An aspartate within a run of four acidic residues stood out at this site, near the C terminus of a bacterial ParB/Sulfiredoxin domain-containing protein. Three side chains of the starting antibody Fv converged on it, while others reached a separate loop and helix. All structures and binding effects here were predicted by a model, and experiments might show otherwise.

Target: MRKQYHFRQVGEDTYIWDVHYLVELSRDFPIEEVLLSDIQELNEAYWFPDTHPTTQQMIEHFQLIQQADLSYPIILSADGRVMDGMHRVAKAKLLDHLTIKAVRFEITPPANFINIDEDDLDYAD

Starting Fv: VH: QVQLVQSGAEVKKPGASVKVSCKAFGYLDDRAKIHWVRQAPGQGLEWVGWIHMYKRETNYAQKFQGRVTMTRDTSISTAYMELSRLRSDDTAVYYCARFDRTKKAFDIWGQGTMVTVSS VL: DIQMTQSPSSVSASVGDRVTIACRASESIKKKLNWYQQRPGKAPQLLIYAADNLESGVPSRFSGSGSGTDFTLTINSLQPEDFATYYCQQSTNGKSTFGGGTKLEIK

Binder residues are labelled HC (heavy chain) or LC (light chain) and numbered sequentially along each chain; unlabelled residues are the target's. Each round began from the parent, the best design up to that point.

## Round 1

Next to the parent, the HC R56N + LC S91R variant was predicted to bind better, and it became the new parent. LC Ser91 had only grazed Asp120, whereas arginine formed salt bridges with Asp117, Asp119 and Asp120, a natural match for this acidic run. HC Asn56 kept the old contacts with Asp50 and added a hydrogen bond. Elsewhere, the LC Gly94 backbone gained a hydrogen bond to Asp120, and HC Tyr54 lost one to Gln57. Charge pairing plausibly helped, though neither swap was tested alone.

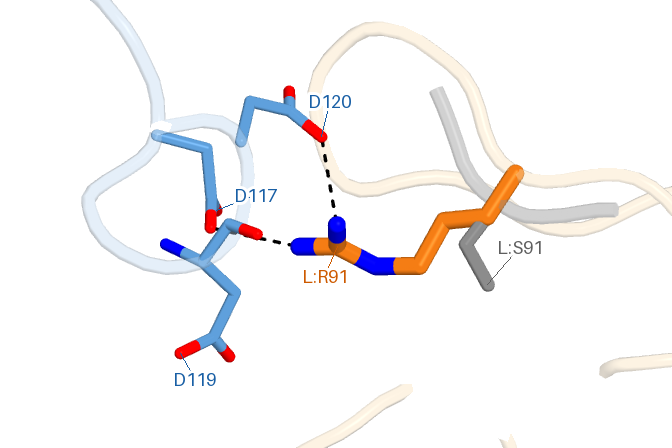
LC S91R beside Asp117, Asp119 and Asp120, with the old side chain gray, the new one orange and target residues blue. The close-ups each come from a single predicted structure, whose polar contacts are dashed; the discussion ignores those that don't recur across predictions.

## Round 2

After HC Y27N + HC F99E, the binder showed a large loss in predicted affinity. HC Tyr27 had lain against Gln56 and Gln57 and hydrogen-bonded to Glu60, while HC Phe99 had rested on Asp119. The variant could not be placed reliably, perhaps because both rings were gone and a negative charge faced the acidic run.

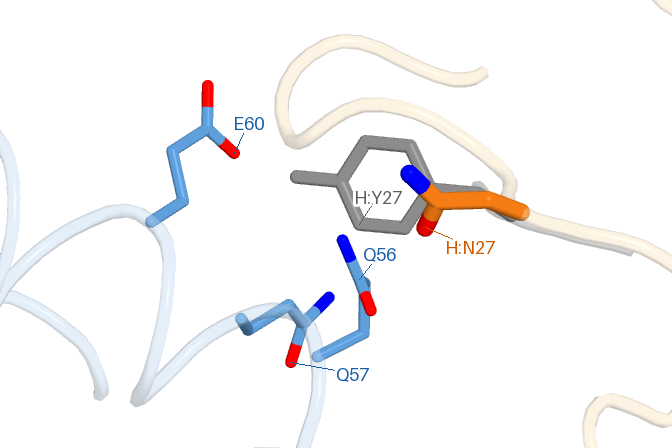
HC Y27N overlaid on the parent's pose, near Gln56, Gln57 and Glu60.

## Round 3

The binder was altered by HC M53L + HC K104Y, and its modelled grip loosened greatly. HC Met53 had hardly reached Thr51, but HC Lys104 had hydrogen-bonded to the backbone of Asp119 and Leu121. No dependable structure emerged. A lysine's ammonium group can serve several backbone carbonyls at once, which tyrosine probably could not imitate.

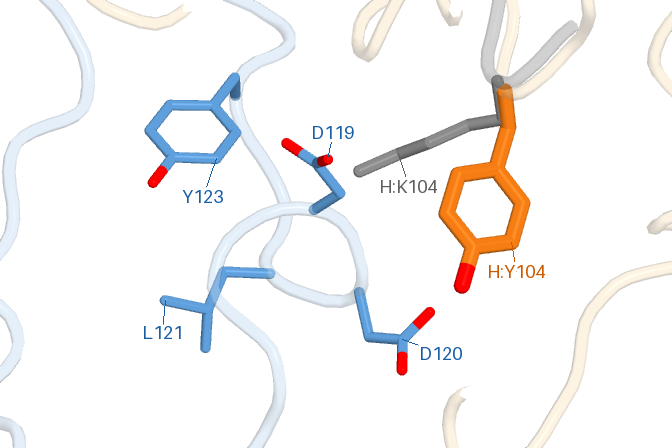
HC K104Y overlaid on the parent's pose, near Asp119, Asp120, Leu121 and Tyr123.

## Round 4

Upon HC K104S + LC G94W, the complex was predicted to form far less readily, and its geometry was uncertain. Serine was probably too short to replace the lysine's bonds. Tryptophan may also have crowded the spot where the LC Gly94 backbone had met Asp120.

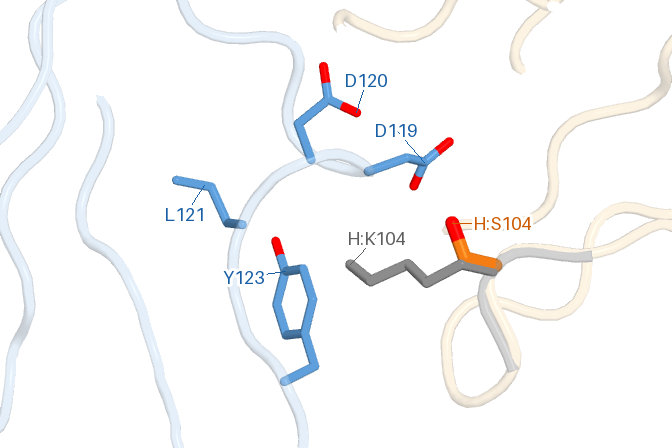
HC K104S overlaid on the parent's pose, near Asp119, Asp120, Leu121 and Tyr123.

## Round 5

Compared with the parent, the HC K33V + HC F99P variant was computed to bind far worse. HC Lys33 had formed salt bridges with Asp117, Glu118 and Asp119, which valine cannot make. Proline removed the ring lying on Asp119 and may have bent CDR-H3, though there was no trustworthy pose to check.

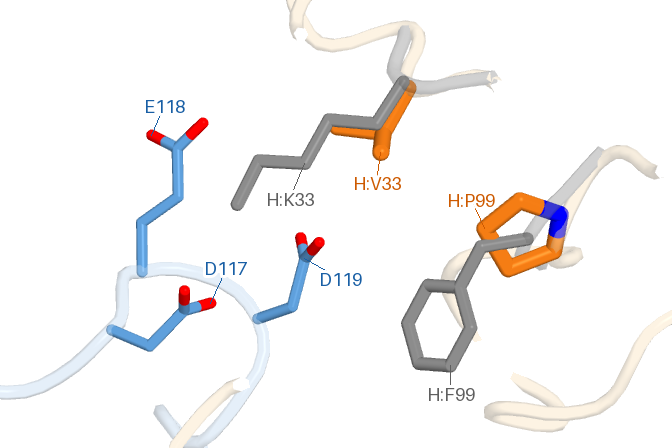
HC K33V + HC F99P overlaid on the parent's pose, near Asp117, Glu118 and Asp119.

## Round 6

After HC R31H + HC Y54F, the binder gained predicted affinity, and both swaps were carried forward. HC His31 gave up the arginine's hydrogen bond to Tyr123 and merely brushed Glu118. HC Phe54 stayed against Gln57 but no longer against Thr51; the tyrosine's bond to Gln57 had already gone, so its hydroxyl was probably dispensable. Gln57 also traded a hydrogen bond with the HC Leu28 backbone for one with HC Asp30. These contacts did not clearly explain the gain.

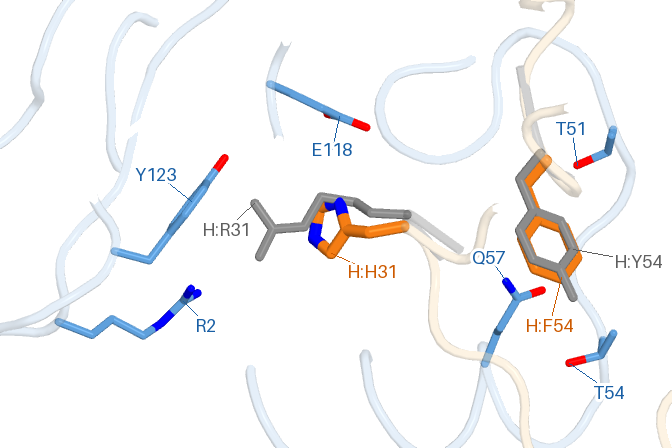
HC R31H + HC Y54F with Thr51, Thr54, Gln57, Glu118 and Tyr123.

## Round 7

With HC D30S + HC K55I, the binder's predicted hold became much weaker. HC Asp30 had touched Phe48 and hydrogen-bonded to Gln57 and His61, while HC Lys55 had paired with Glu118. The new contacts were unresolved, but serine's shorter reach and isoleucine's lack of charge could each have mattered.

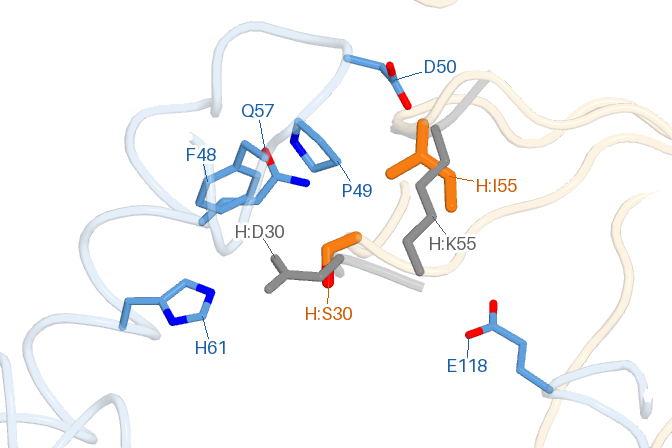
HC D30S + HC K55I with Phe48, Gln57, His61 and Glu118.

## Round 8

Upon HC N56K + HC K104N, the modelled complex formed far less readily and had no reliable arrangement. HC Asn56 had held Asp50 partly through its backbone, as arginine had before it, so lysine there seemed the milder change. Losing the reach and charge of HC Lys104 was the likelier cause.

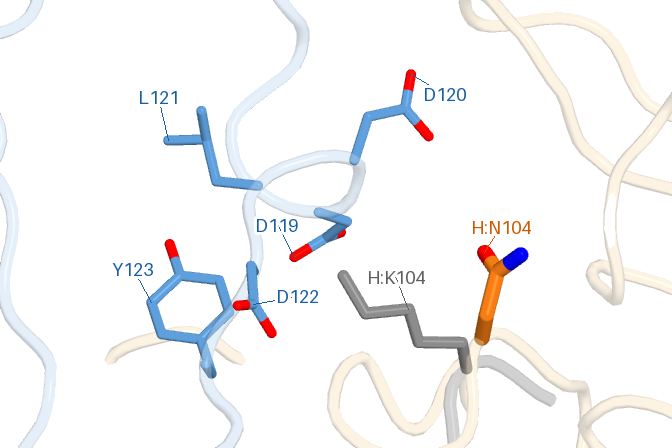
HC K104N overlaid on the parent's pose, near Asp119 through Tyr123.

## Round 9

Next to the parent, the HC Y27S + HC K33N variant was expected to bind far worse. Small neutral groups replaced both the ring on the Gln56 to Glu60 stretch of helix and the charge facing Asp117 to Asp119. Both patches probably suffered, although the variant's placement was too doubtful to tell.

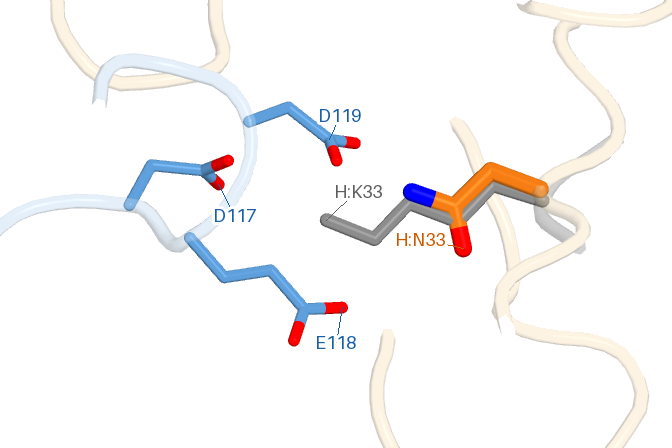
HC K33N overlaid on the parent's pose, near Asp117, Glu118 and Asp119.

## Round 10

After HC H31K + HC R101Q, computed affinity fell steeply, leaving no credible pose. HC Arg101 had bridged to Glu118 and Asp119 and had both leaned on and hydrogen-bonded to Tyr123. Glutamine cannot form salt bridges, and a lysine replacing the peripheral HC His31 apparently did not compensate.

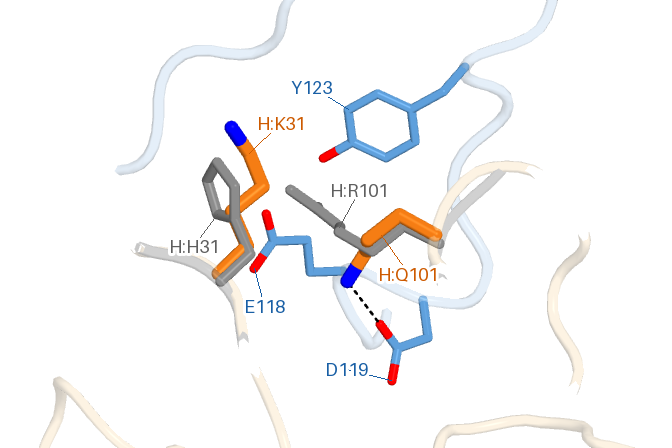
HC H31K + HC R101Q with Glu118, Asp119 and Tyr123.

## Round 11

The binder was altered by HC D29E + HC H52A. Its predicted grip tightened, making this the new parent. HC Glu29 only skimmed Gln57, as the aspartate had, and HC Ala52 dropped the histidine's faint contact with Glu118. HC Phe54 gained packing against Thr54, while HC Lys33 lost its bridge to Asp117. The smaller alanine may have let CDR-H2 settle, but the direct contacts offered no explanation.

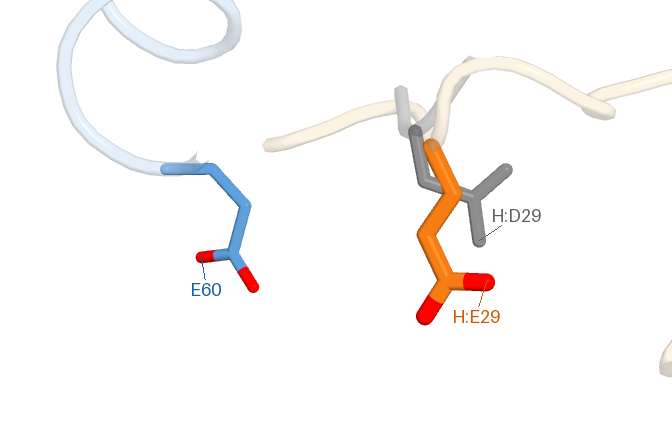
HC D29E with Glu60.

## Round 12

Upon HC F54L + HC N59D, the complex was computed to form much less readily, with no clear binding geometry. Leucine may have fitted Thr54 and Gln57 less well than the flat ring. HC Asn59 had sat at the edge of Asp117, where an aspartate risked repulsion.

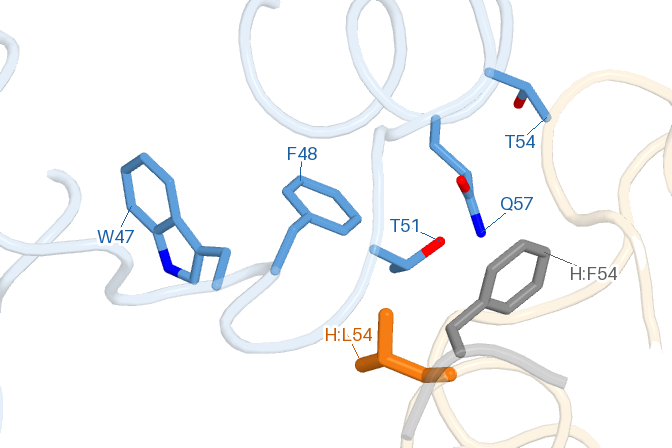
HC F54L with Phe48, Thr51, Thr54 and Gln57.

## Round 13

Against the parent, the HC F54N + HC F99H variant was predicted to bind far worse. One phenylalanine had covered Thr54 and Gln57, the other Asp119. Their polar replacements could not be positioned with confidence, but the outcome suggested that even polar target residues can favor a broad nonpolar neighbor.

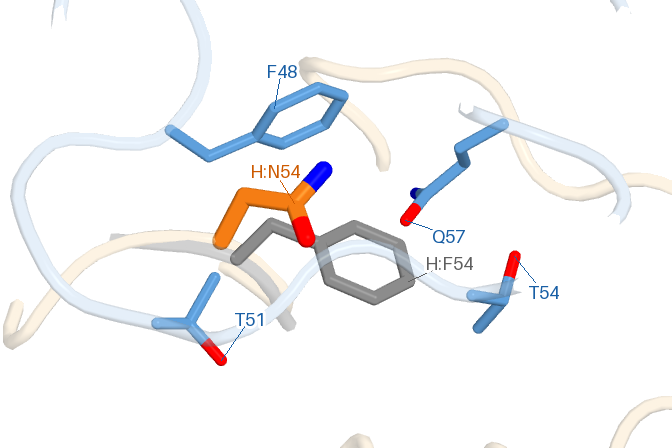
HC F54N with Phe48, Thr51, Thr54 and Gln57.

## Round 14

After HC R101S + LC R91Y, the binder showed a large drop in modelled affinity. HC Ser101 scarcely reached Asp119, forfeiting two salt bridges and the packing on Tyr123. LC Tyr91 hydrogen-bonded to Asp117 and lay against Asp119, in place of bridges to Asp117 and Asp120. HC Lys33 shifted a bridge from Glu118 to Asp117. Neutral contacts seemed a poor substitute for charge pairs.

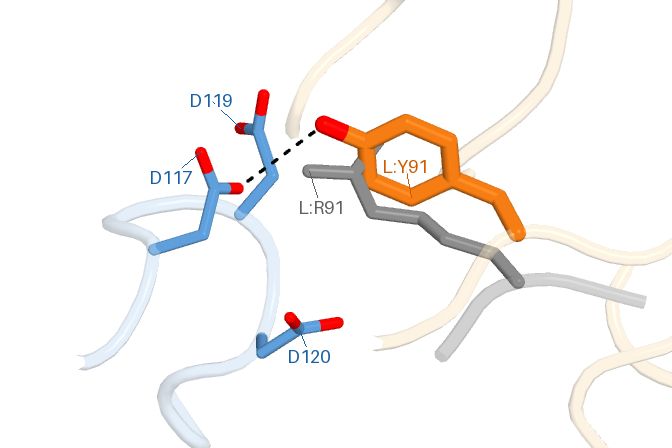
LC R91Y with Asp117, Asp119 and Asp120.

## Round 15

With HC E29D + HC R101L, the predicted grip slackened sharply, and the pose became unreliable. The first swap only restored an aspartate that earlier parents had tolerated. Suspicion therefore fell on leucine, which could not pair with Glu118 and Asp119 as arginine had.

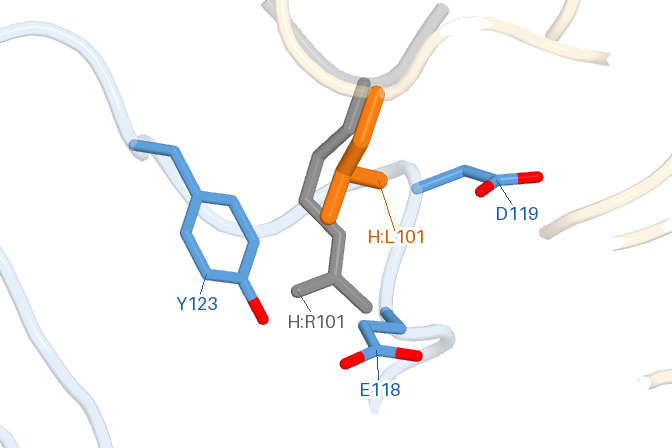
HC R101L with Glu118, Asp119 and Tyr123.

## Round 16

Upon HC D30Q + HC K55Q, the complex was predicted to form less readily. HC Gln30 kept Phe48 and His61 as partners but exchanged the hydrogen bond to Gln57 for one to the Trp47 backbone. HC Gln55 made only glancing contacts in place of the Glu118 salt bridge. That loss may have outweighed new hydrogen bonds from HC Tyr27 to Glu60 and from the HC Phe54 backbone to Thr51.

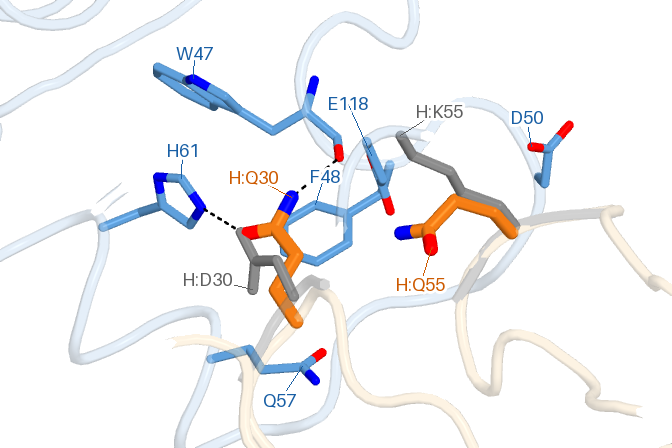
HC D30Q + HC K55Q with Trp47, Phe48, Gln57, His61 and Glu118.

## Round 17

Next to the parent, the HC F99Y + HC R101S variant was computed to bind far worse. HC Tyr99 still rested on Asp119, whereas HC Ser101 lost the arginine's salt bridges and only grazed Asp119 and Tyr123, making it the likelier cause. HC His31 gained a hydrogen bond to Glu118, and HC Lys33 again switched from Glu118 to Asp117.

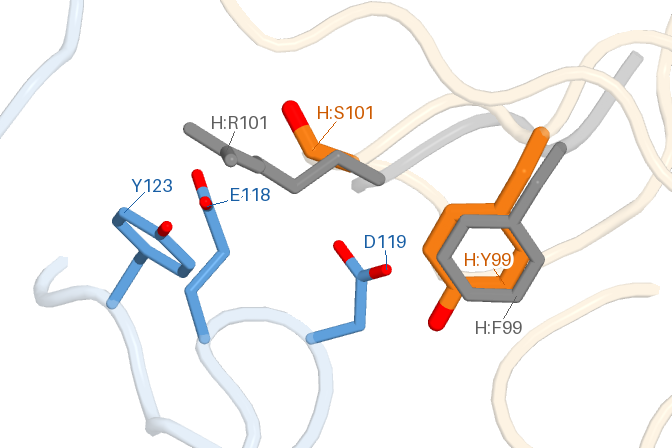
HC F99Y + HC R101S with Glu118, Asp119 and Tyr123.

## What the predictions favored

The best design came from round 11 and carried HC D29E + HC R31H + HC H52A + HC Y54F + HC R56N + LC S91R. It was predicted to bind far better than the start, with moderate confidence in its interface.

Final Fv: VH: QVQLVQSGAEVKKPGASVKVSCKAFGYLEDHAKIHWVRQAPGQGLEWVGWIAMFKNETNYAQKFQGRVTMTRDTSISTAYMELSRLRSDDTAVYYCARFDRTKKAFDIWGQGTMVTVSS VL: DIQMTQSPSSVSASVGDRVTIACRASESIKKKLNWYQQRPGKAPQLLIYAADNLESGVPSRFSGSGSGTDFTLTINSLQPEDFATYYCQQRTNGKSTFGGGTKLEIK

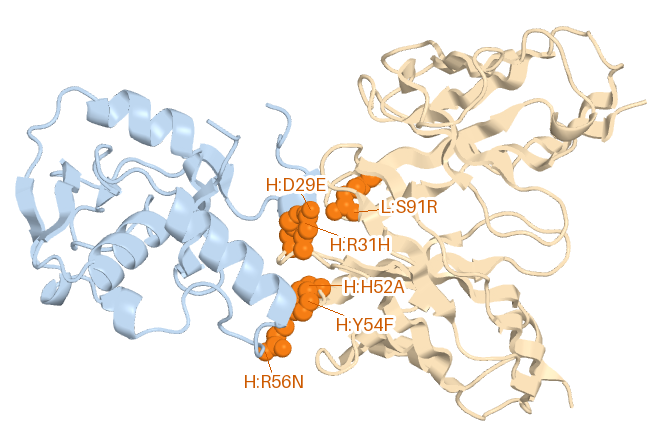
The final complex, with the target pale blue, the binder pale orange and side chains that differ from the start as orange spheres.

The predictions favored long, positive side chains around the acidic run from Asp117 to Asp120. HC Lys33, HC Lys55, HC Arg101 and LC Arg91 supplied salt bridges, and HC Lys104 held the target's backbone. They were supported by HC Phe99 against Asp119 and by the backbones of LC Asn93 and LC Gly94 at Asp120. The loop and helix from Phe48 to His61 instead favored aromatic rings at HC 27 and HC 54, with short hydrogen-bonding side chains at HC 30 and HC 56.

Because swaps came in pairs, these preferences remained inferences. The predictions argued against neutralizing the five positive residues, replacing the rings with smaller side chains, or adding acids beside the acidic run. Positive charge was not needed everywhere, however: the arginines at HC 31 and HC 56, which made no salt bridges, were both replaced in designs predicted to bind better.